Shaping a minibinder against integration host factor subunit beta

The binder covered a surface of integration host factor subunit beta, from the PVC group, where a beta sheet rich in arginine adjoins hydrophobic side chains from neighbouring helices and the start of the chain. All structures and binding outcomes here were predicted from modelled interfaces, and none was measured.

Target sequence: MTKRNLANRIAKETGLTQQQVLTVIQKTLDSMVEALREGQTIEFRNFGVFDVRERRPRVGRNPHKPDQVVVIPQQKVVRFRPGKTMRDMFRPN

Starting binder, 66 residues: ESEFYRAFESGEVSEIEVYPAEDKNYYYAEGFDENGKFIAILKGPKDDDFLSVVDLIAIIADKINQ

A model of the two together, with the target as the first chain:
């Protein structure tokens, strides 16, 4: 699903214009970035949890070129832990 | 690359960590499943248009590191 497809679907369901919905989506993403930069954890019930971790410098490998060693500097990483409900939706049974 | 997306969307991945690569057109994605950790390098989404939750996380990770 693309951002445009999602906005169109929501616009139909809410009576808002597609542009209004795109603005809300973008504002939501911007707000999530700001909260995460402040060290907050974002939880969406039945979807998952977003947080940020600081990772120390380390040595990794490029999976496309596994004989190439890559130095990964200290940086912020975004961690997403999908909730049980979301993971169960993807597993057939 | 696409194998990582399939693994994530199959529900086998319990946790993902995403951060930008040195080339701003790419990002690293580290996934964790029952068998351990794996890492992929993925091409970043174009025009902020995302096809998956992983792409969305990549957009957020890029913005956080700016």

In the starting model, the binder's first strand paired with the target's sheet, its Ile16 and Val18 making backbone hydrogen bonds with target Phe80 and Val78. Its second helix lay against target Leu29, Val33, Phe50 and Val78, and the preceding loop reached target Thr2 and Lys3. Each variant was compared with its parent, meaning the best design up to that point.

1. My read on changing proline 20 to glycine: probably no real difference in predicted affinity. This first-strand residue hydrogen bonded to target Gln75 through its backbone, which glycine did too, so the proline ring seemed dispensable. The parent was kept.

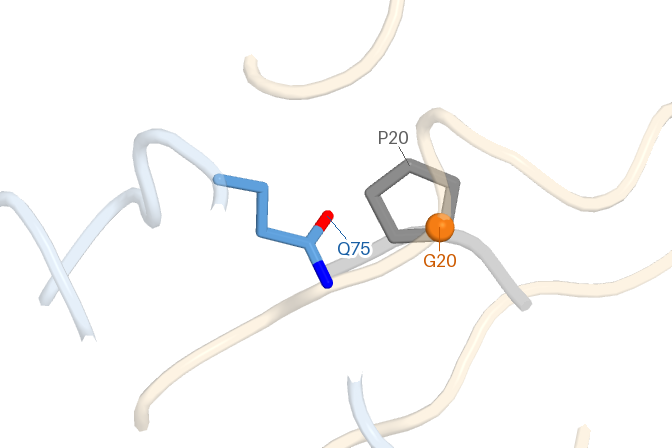
Proline 20 to glycine beside target Gln75, with the old side chain gray, the new residue orange and target residues blue. Each close-up shows one of several predicted models, with close polar atoms joined by dashes; the discussion ignores those that don't recur across predictions.

2. Changing isoleucine 16 to valine gave a variant predicted to underperform the parent. Ile16, in the first strand, had both paired with the backbone of target Phe80 and packed against that residue. The variant could not be placed confidently on the target, so poorer packing by the shorter side chain was only an inference. Isoleucine stayed.

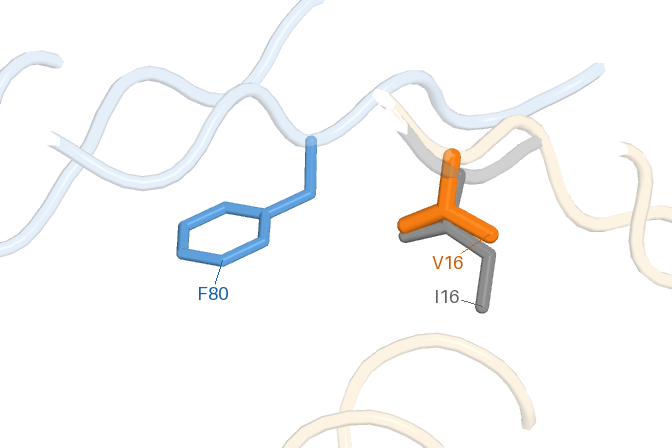
Isoleucine 16 to valine, with target Phe80.

3. The variant taking phenylalanine 8 to isoleucine showed a loss in predicted affinity and was dropped. Phe8 had reached from the first helix to target Phe80. No reliable complex emerged, though a smaller, branched side chain may have been unable to replace that aromatic contact.

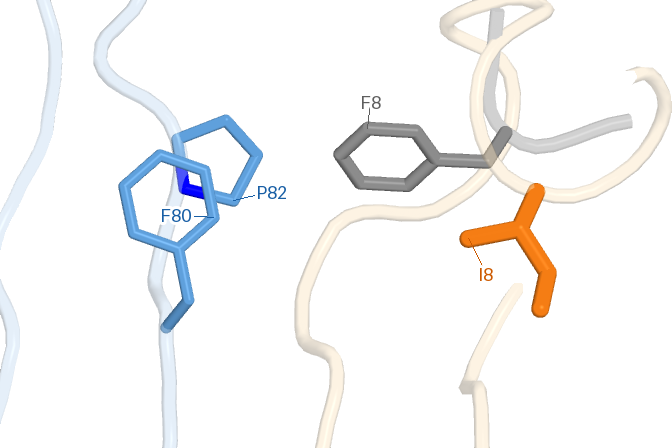
Phenylalanine 8 to isoleucine, with target Phe80 and Pro82.

4. After the change of isoleucine 64 to tryptophan, predicted binding was essentially unaltered. Near the end of the second helix, isoleucine had rested against target Leu36, Arg37 and Lys76. Tryptophan kept these, reached target Val52 and added hydrogen bonds to Leu36 and Arg37. Losses elsewhere, including the hydrogen bond from binder Tyr19 to target Arg58, may have offset this. The parent stood.

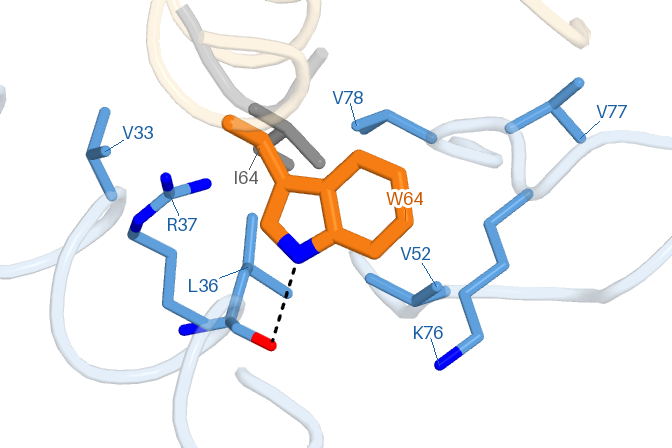
Isoleucine 64 to tryptophan among target residues including Leu36, Arg37, Val52 and Lys76.

5. With isoleucine 39 to phenylalanine, aspartate 48 to glutamate and leucine 56 to alanine, the binder's predicted hold loosened. In the parent, third-strand Ile39 had grazed target Pro63, the loop backbone at Asp48 had bonded to target Lys3, and second-helix Leu56 had leaned on target Leu29. Losing the leucine's bulk was a plausible cost, but without a trustworthy model or separate tests no replacement could be blamed. None was kept.

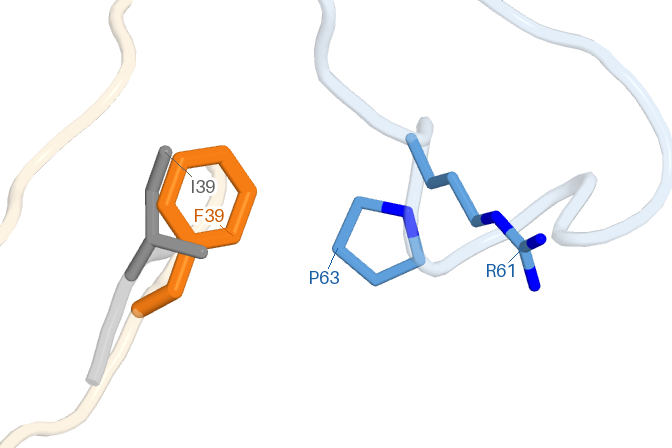
Isoleucine 39 to phenylalanine, with target Arg61 and Pro63.

6. The next change was glutamate 17 to glutamine, and the predicted outcome was an improvement. This first-strand glutamate had formed salt bridges with target Arg53 and Arg55. Glutamine gave them up while still lying against target Val77 and Arg79. The contacts did not explain the gain, although a neutral amide generally costs less to bury than a charge. This became the parent.

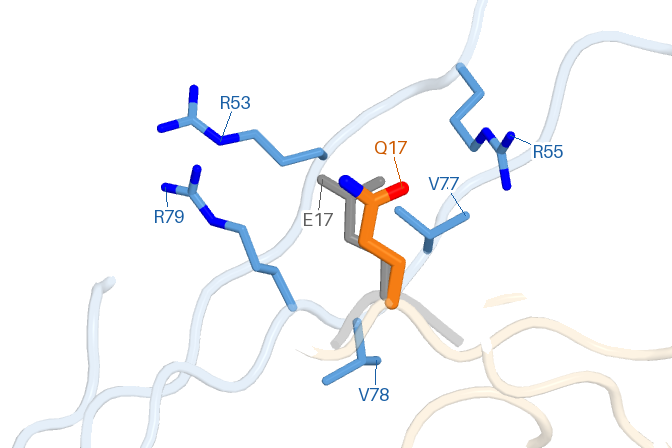
Glutamate 17 to glutamine, with target Arg53, Arg55, Val77, Val78 and Arg79.

7. My read on phenylalanine 8 to tryptophan: probably a gain in affinity, going by the prediction. In the current parent, Phe8 only brushed target Met86 and Phe90, whereas tryptophan settled against target Phe80, Pro82 and Phe90. Together with the isoleucine result, this suggested that a broad aromatic ring was better at bridging the gap from the first helix. Trp8 was carried forward.

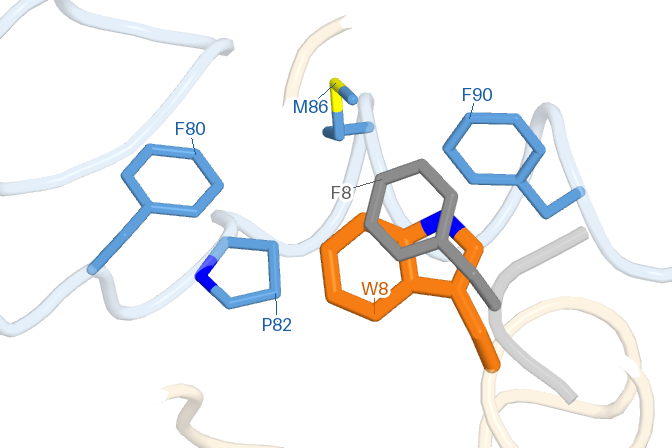
Phenylalanine 8 to tryptophan, with target Phe80, Pro82, Met86 and Phe90.

8. Changing glutamate 12 to lysine gave a variant predicted to match the parent. Either side chain at this loop position made only glancing contact with target Arg87, probably too little for the charge reversal to matter. Glutamate remained.

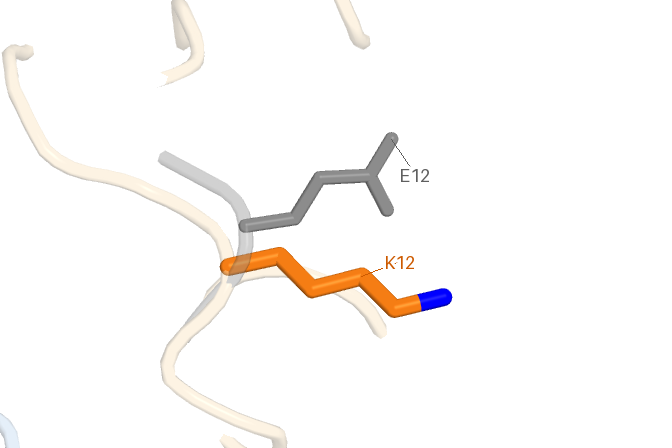
Glutamate 12 to lysine, with no target residue close enough to draw.

9. The leucine 51 to aspartate variant came out about level in predicted affinity. In the loop before the second helix, leucine had packed against target Lys3 and Leu6. Aspartate instead hydrogen bonded to the backbone of target Met1, as did the backbone of binder Phe50. Polar bonds apparently compensated for lost packing, and the replacement was not adopted.

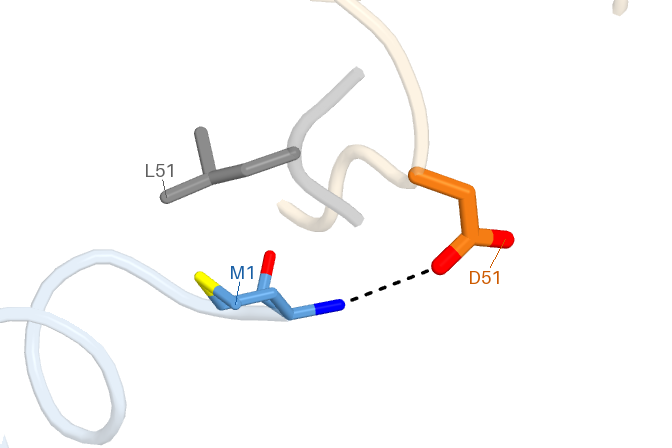
Leucine 51 to aspartate near target Met1, with the old binder laid onto the new pose.

10. Following the change of tyrosine 19 to valine, predicted binding was reduced. Both residues lay against target Gln75 and Val77 from the first strand, so the local contacts gave no clear explanation. Valine may have covered less surface, and elsewhere binder Val53 lost touch with target Met86. Tyrosine was retained.

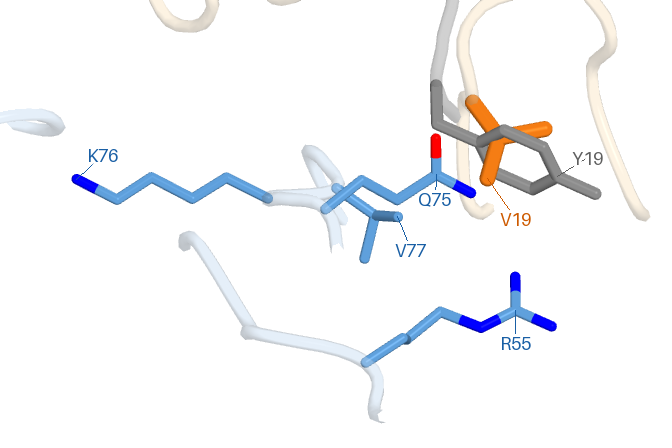
Tyrosine 19 to valine, with target Arg55, Gln75, Lys76 and Val77.

11. With isoleucine 57 to threonine, the modelled hold on the target was about unchanged. The smaller, more polar residue in the second helix kept contact with target Phe50 and Val78 but lost Phe80. Binder Ile60 picked up packing against target Phe50 and Val78, perhaps making up the difference. The parent stayed.

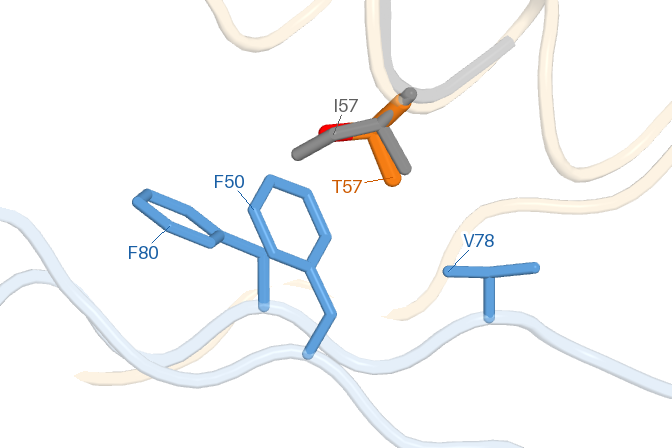
Isoleucine 57 to threonine, with target Phe50, Val78 and Phe80.

12. Three replacements came together: phenylalanine 50 to tyrosine, leucine 51 to valine and isoleucine 60 to phenylalanine. The predicted outcome was better binding. In the loop, binder Tyr50 lay against target Met1 and Thr2, where phenylalanine had only skimmed Met1. Leu51 had contacted target Lys3 and Leu6; Val51 packed along target Met1, Thr2 and Lys3 and paired with the Met1 backbone. Binder Asp48 also gained a salt bridge to target Lys3. In the second helix, Phe60 kept isoleucine's contacts with target Met32 and Val33 and added target Leu29, Leu36 and Phe50, as might be expected of a larger ring in a hydrophobic hollow. The credit could not be divided, and all three entered the parent.

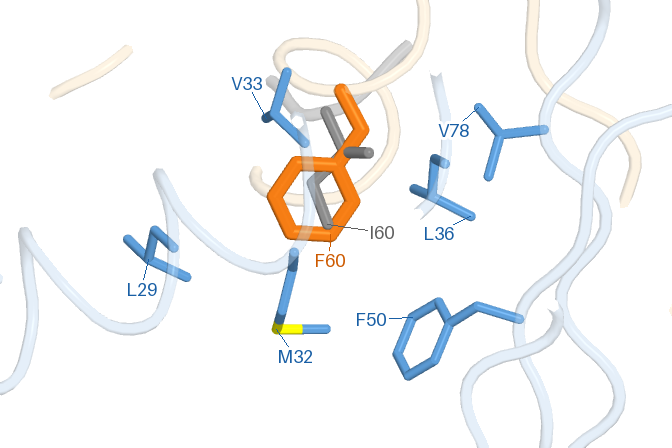
Isoleucine 60 to phenylalanine, with target Leu29, Met32, Val33, Leu36, Phe50 and Val78.

13. My read on glutamate 9 to lysine: probably stronger binding, as computed. This first-helix position scarcely met target Phe90 before or after, so the contacts left the gain unexplained. Lys9 was carried forward.

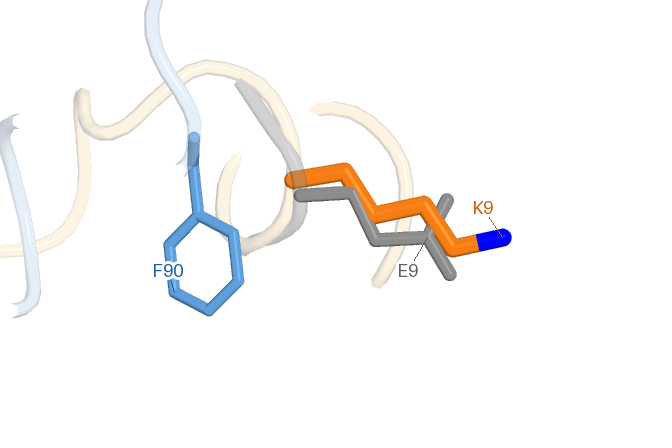
Glutamate 9 to lysine, with target Phe90.

14. Changing isoleucine 64 to valine produced a variant that roughly equalled the parent in predicted binding. Isoleucine had touched target Arg37, Val52, Lys76 and Val78, while valine touched Leu36 and Arg37. Since tryptophan had also made little difference, this end of the helix seemed tolerant of hydrophobic side chains of varied size. Isoleucine was kept.

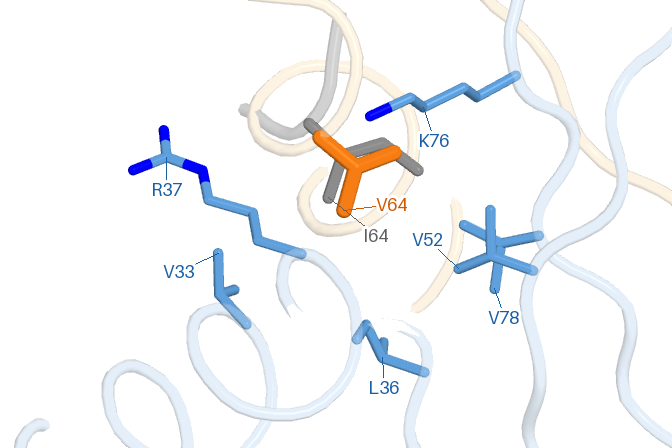
Isoleucine 64 to valine among target residues including Leu36, Arg37, Val52, Lys76 and Val78.

15. The aspartate 49 to glutamate variant showed a large loss in predicted affinity and was discarded. This loop residue kept its backbone pairing with target Lys3 and even gained a salt bridge to target Arg4. However, binder Tyr50 and Val51 no longer packed against target Met1, nor binder Ile16 against target Phe80. The longer side chain may have shifted the loop at a cost the new charge pair could not repay.

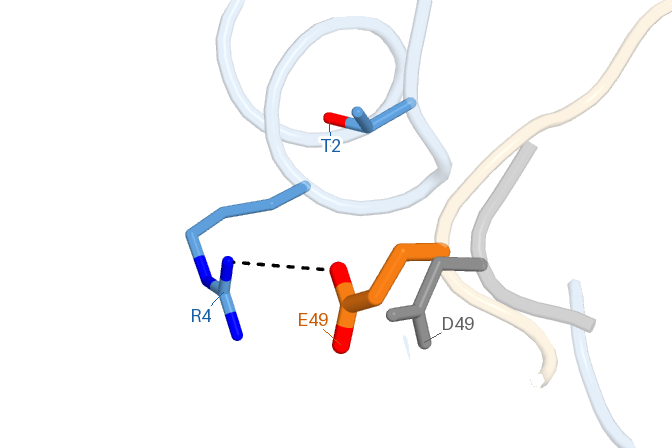
Aspartate 49 to glutamate, with target Thr2 and Arg4.

16. Following aspartate 48 to glutamate, aspartate 49 to glutamate and isoleucine 64 to valine, predicted binding was greatly reduced. Both loop residues lost their backbone hydrogen bonds to target Lys3, and position 48 lost its salt bridge too. Binder Tyr50 moved from target Met1 and Thr2 to Lys3 and Leu29, while Val64 met target Leu36, Arg37 and Lys76. Valine alone had been neutral and Glu49 alone very damaging, so the loop was the likely cause, with the share of Glu48 unknown. The parent was retained.

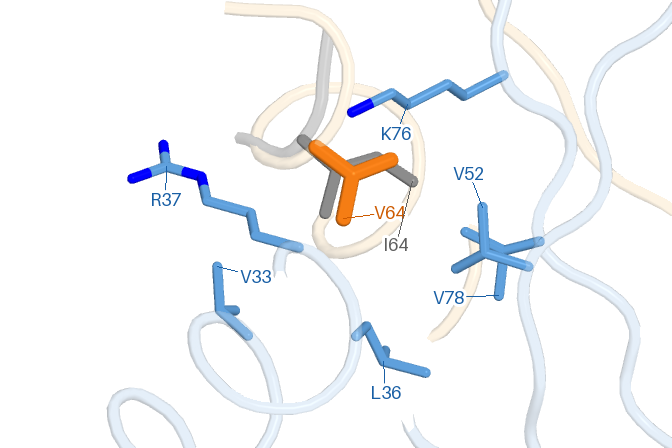
Isoleucine 64 to valine in the combined variant, among target residues including Leu36, Arg37 and Lys76.

17. With tyrosine 50 to glutamine, the predicted hold loosened sharply. Glutamine hardly reached target Met1 and Thr2, against which the ring had rested, and binder Asp48 lost its salt bridge to target Lys3. The ring may have both covered the start of the target chain and steadied the loop. The replacement was rejected.

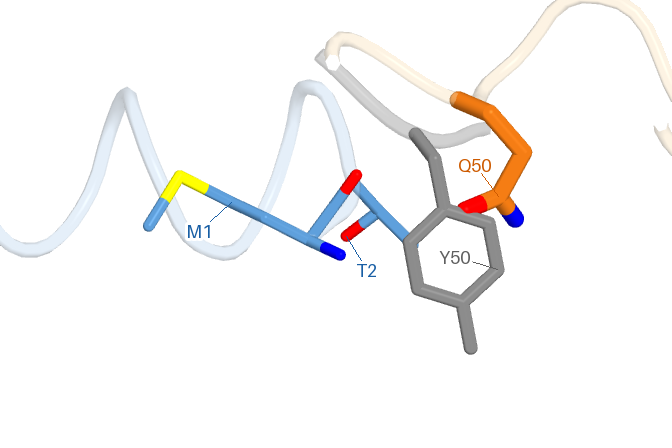
Tyrosine 50 to glutamine, with target Met1 and Thr2.

The best design overall was variant 13, carrying Trp8, Lys9, Gln17, Tyr50, Val51 and Phe60. It was predicted to bind far better than the starting design, and its interface was modelled with confidence.

Final sequence: ESEFYRAWKSGEVSEIQVYPAEDKNYYYAEGFDENGKFIAILKGPKDDDYVSVVDLIAIFADKINQ

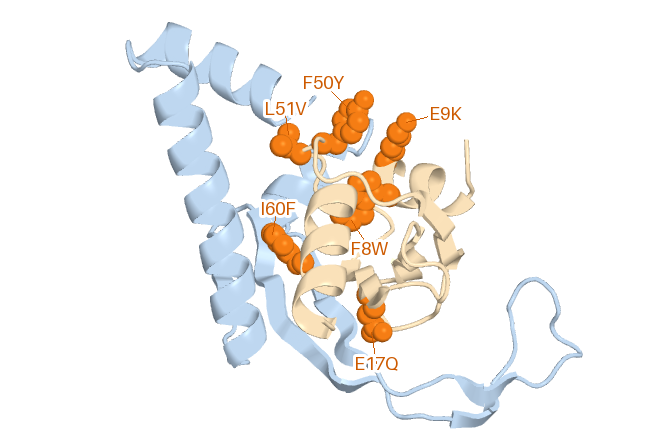
The final complex, with the target pale blue, the binder pale orange and side chains that differ from the start as orange spheres.

For this target, the predictions favored a binder strand paired with target Val78 and Phe80. Along that strand, they preferred isoleucine at 16 and tyrosine at 19 over valine, and neutral glutamine at 17 over glutamate. Binder position 8 did best with a large aromatic against target Phe80 and Pro82, and lysine was preferred at 9 for unclear reasons.

On the second helix, the favored design presented Leu56, Ile57, Phe60 and Ile64 to the target's hydrophobic face, although Phe60 was only tested with other replacements and positions 57 and 64 tolerated change. The loop against target Met1 to Lys3 was the most sensitive region, and did best with Asp48, Asp49, Tyr50 and Val51. The predictions argued most strongly against lengthening binder Asp49 to glutamate, even for an extra salt bridge, and against trading the ring of binder Tyr50 for glutamine.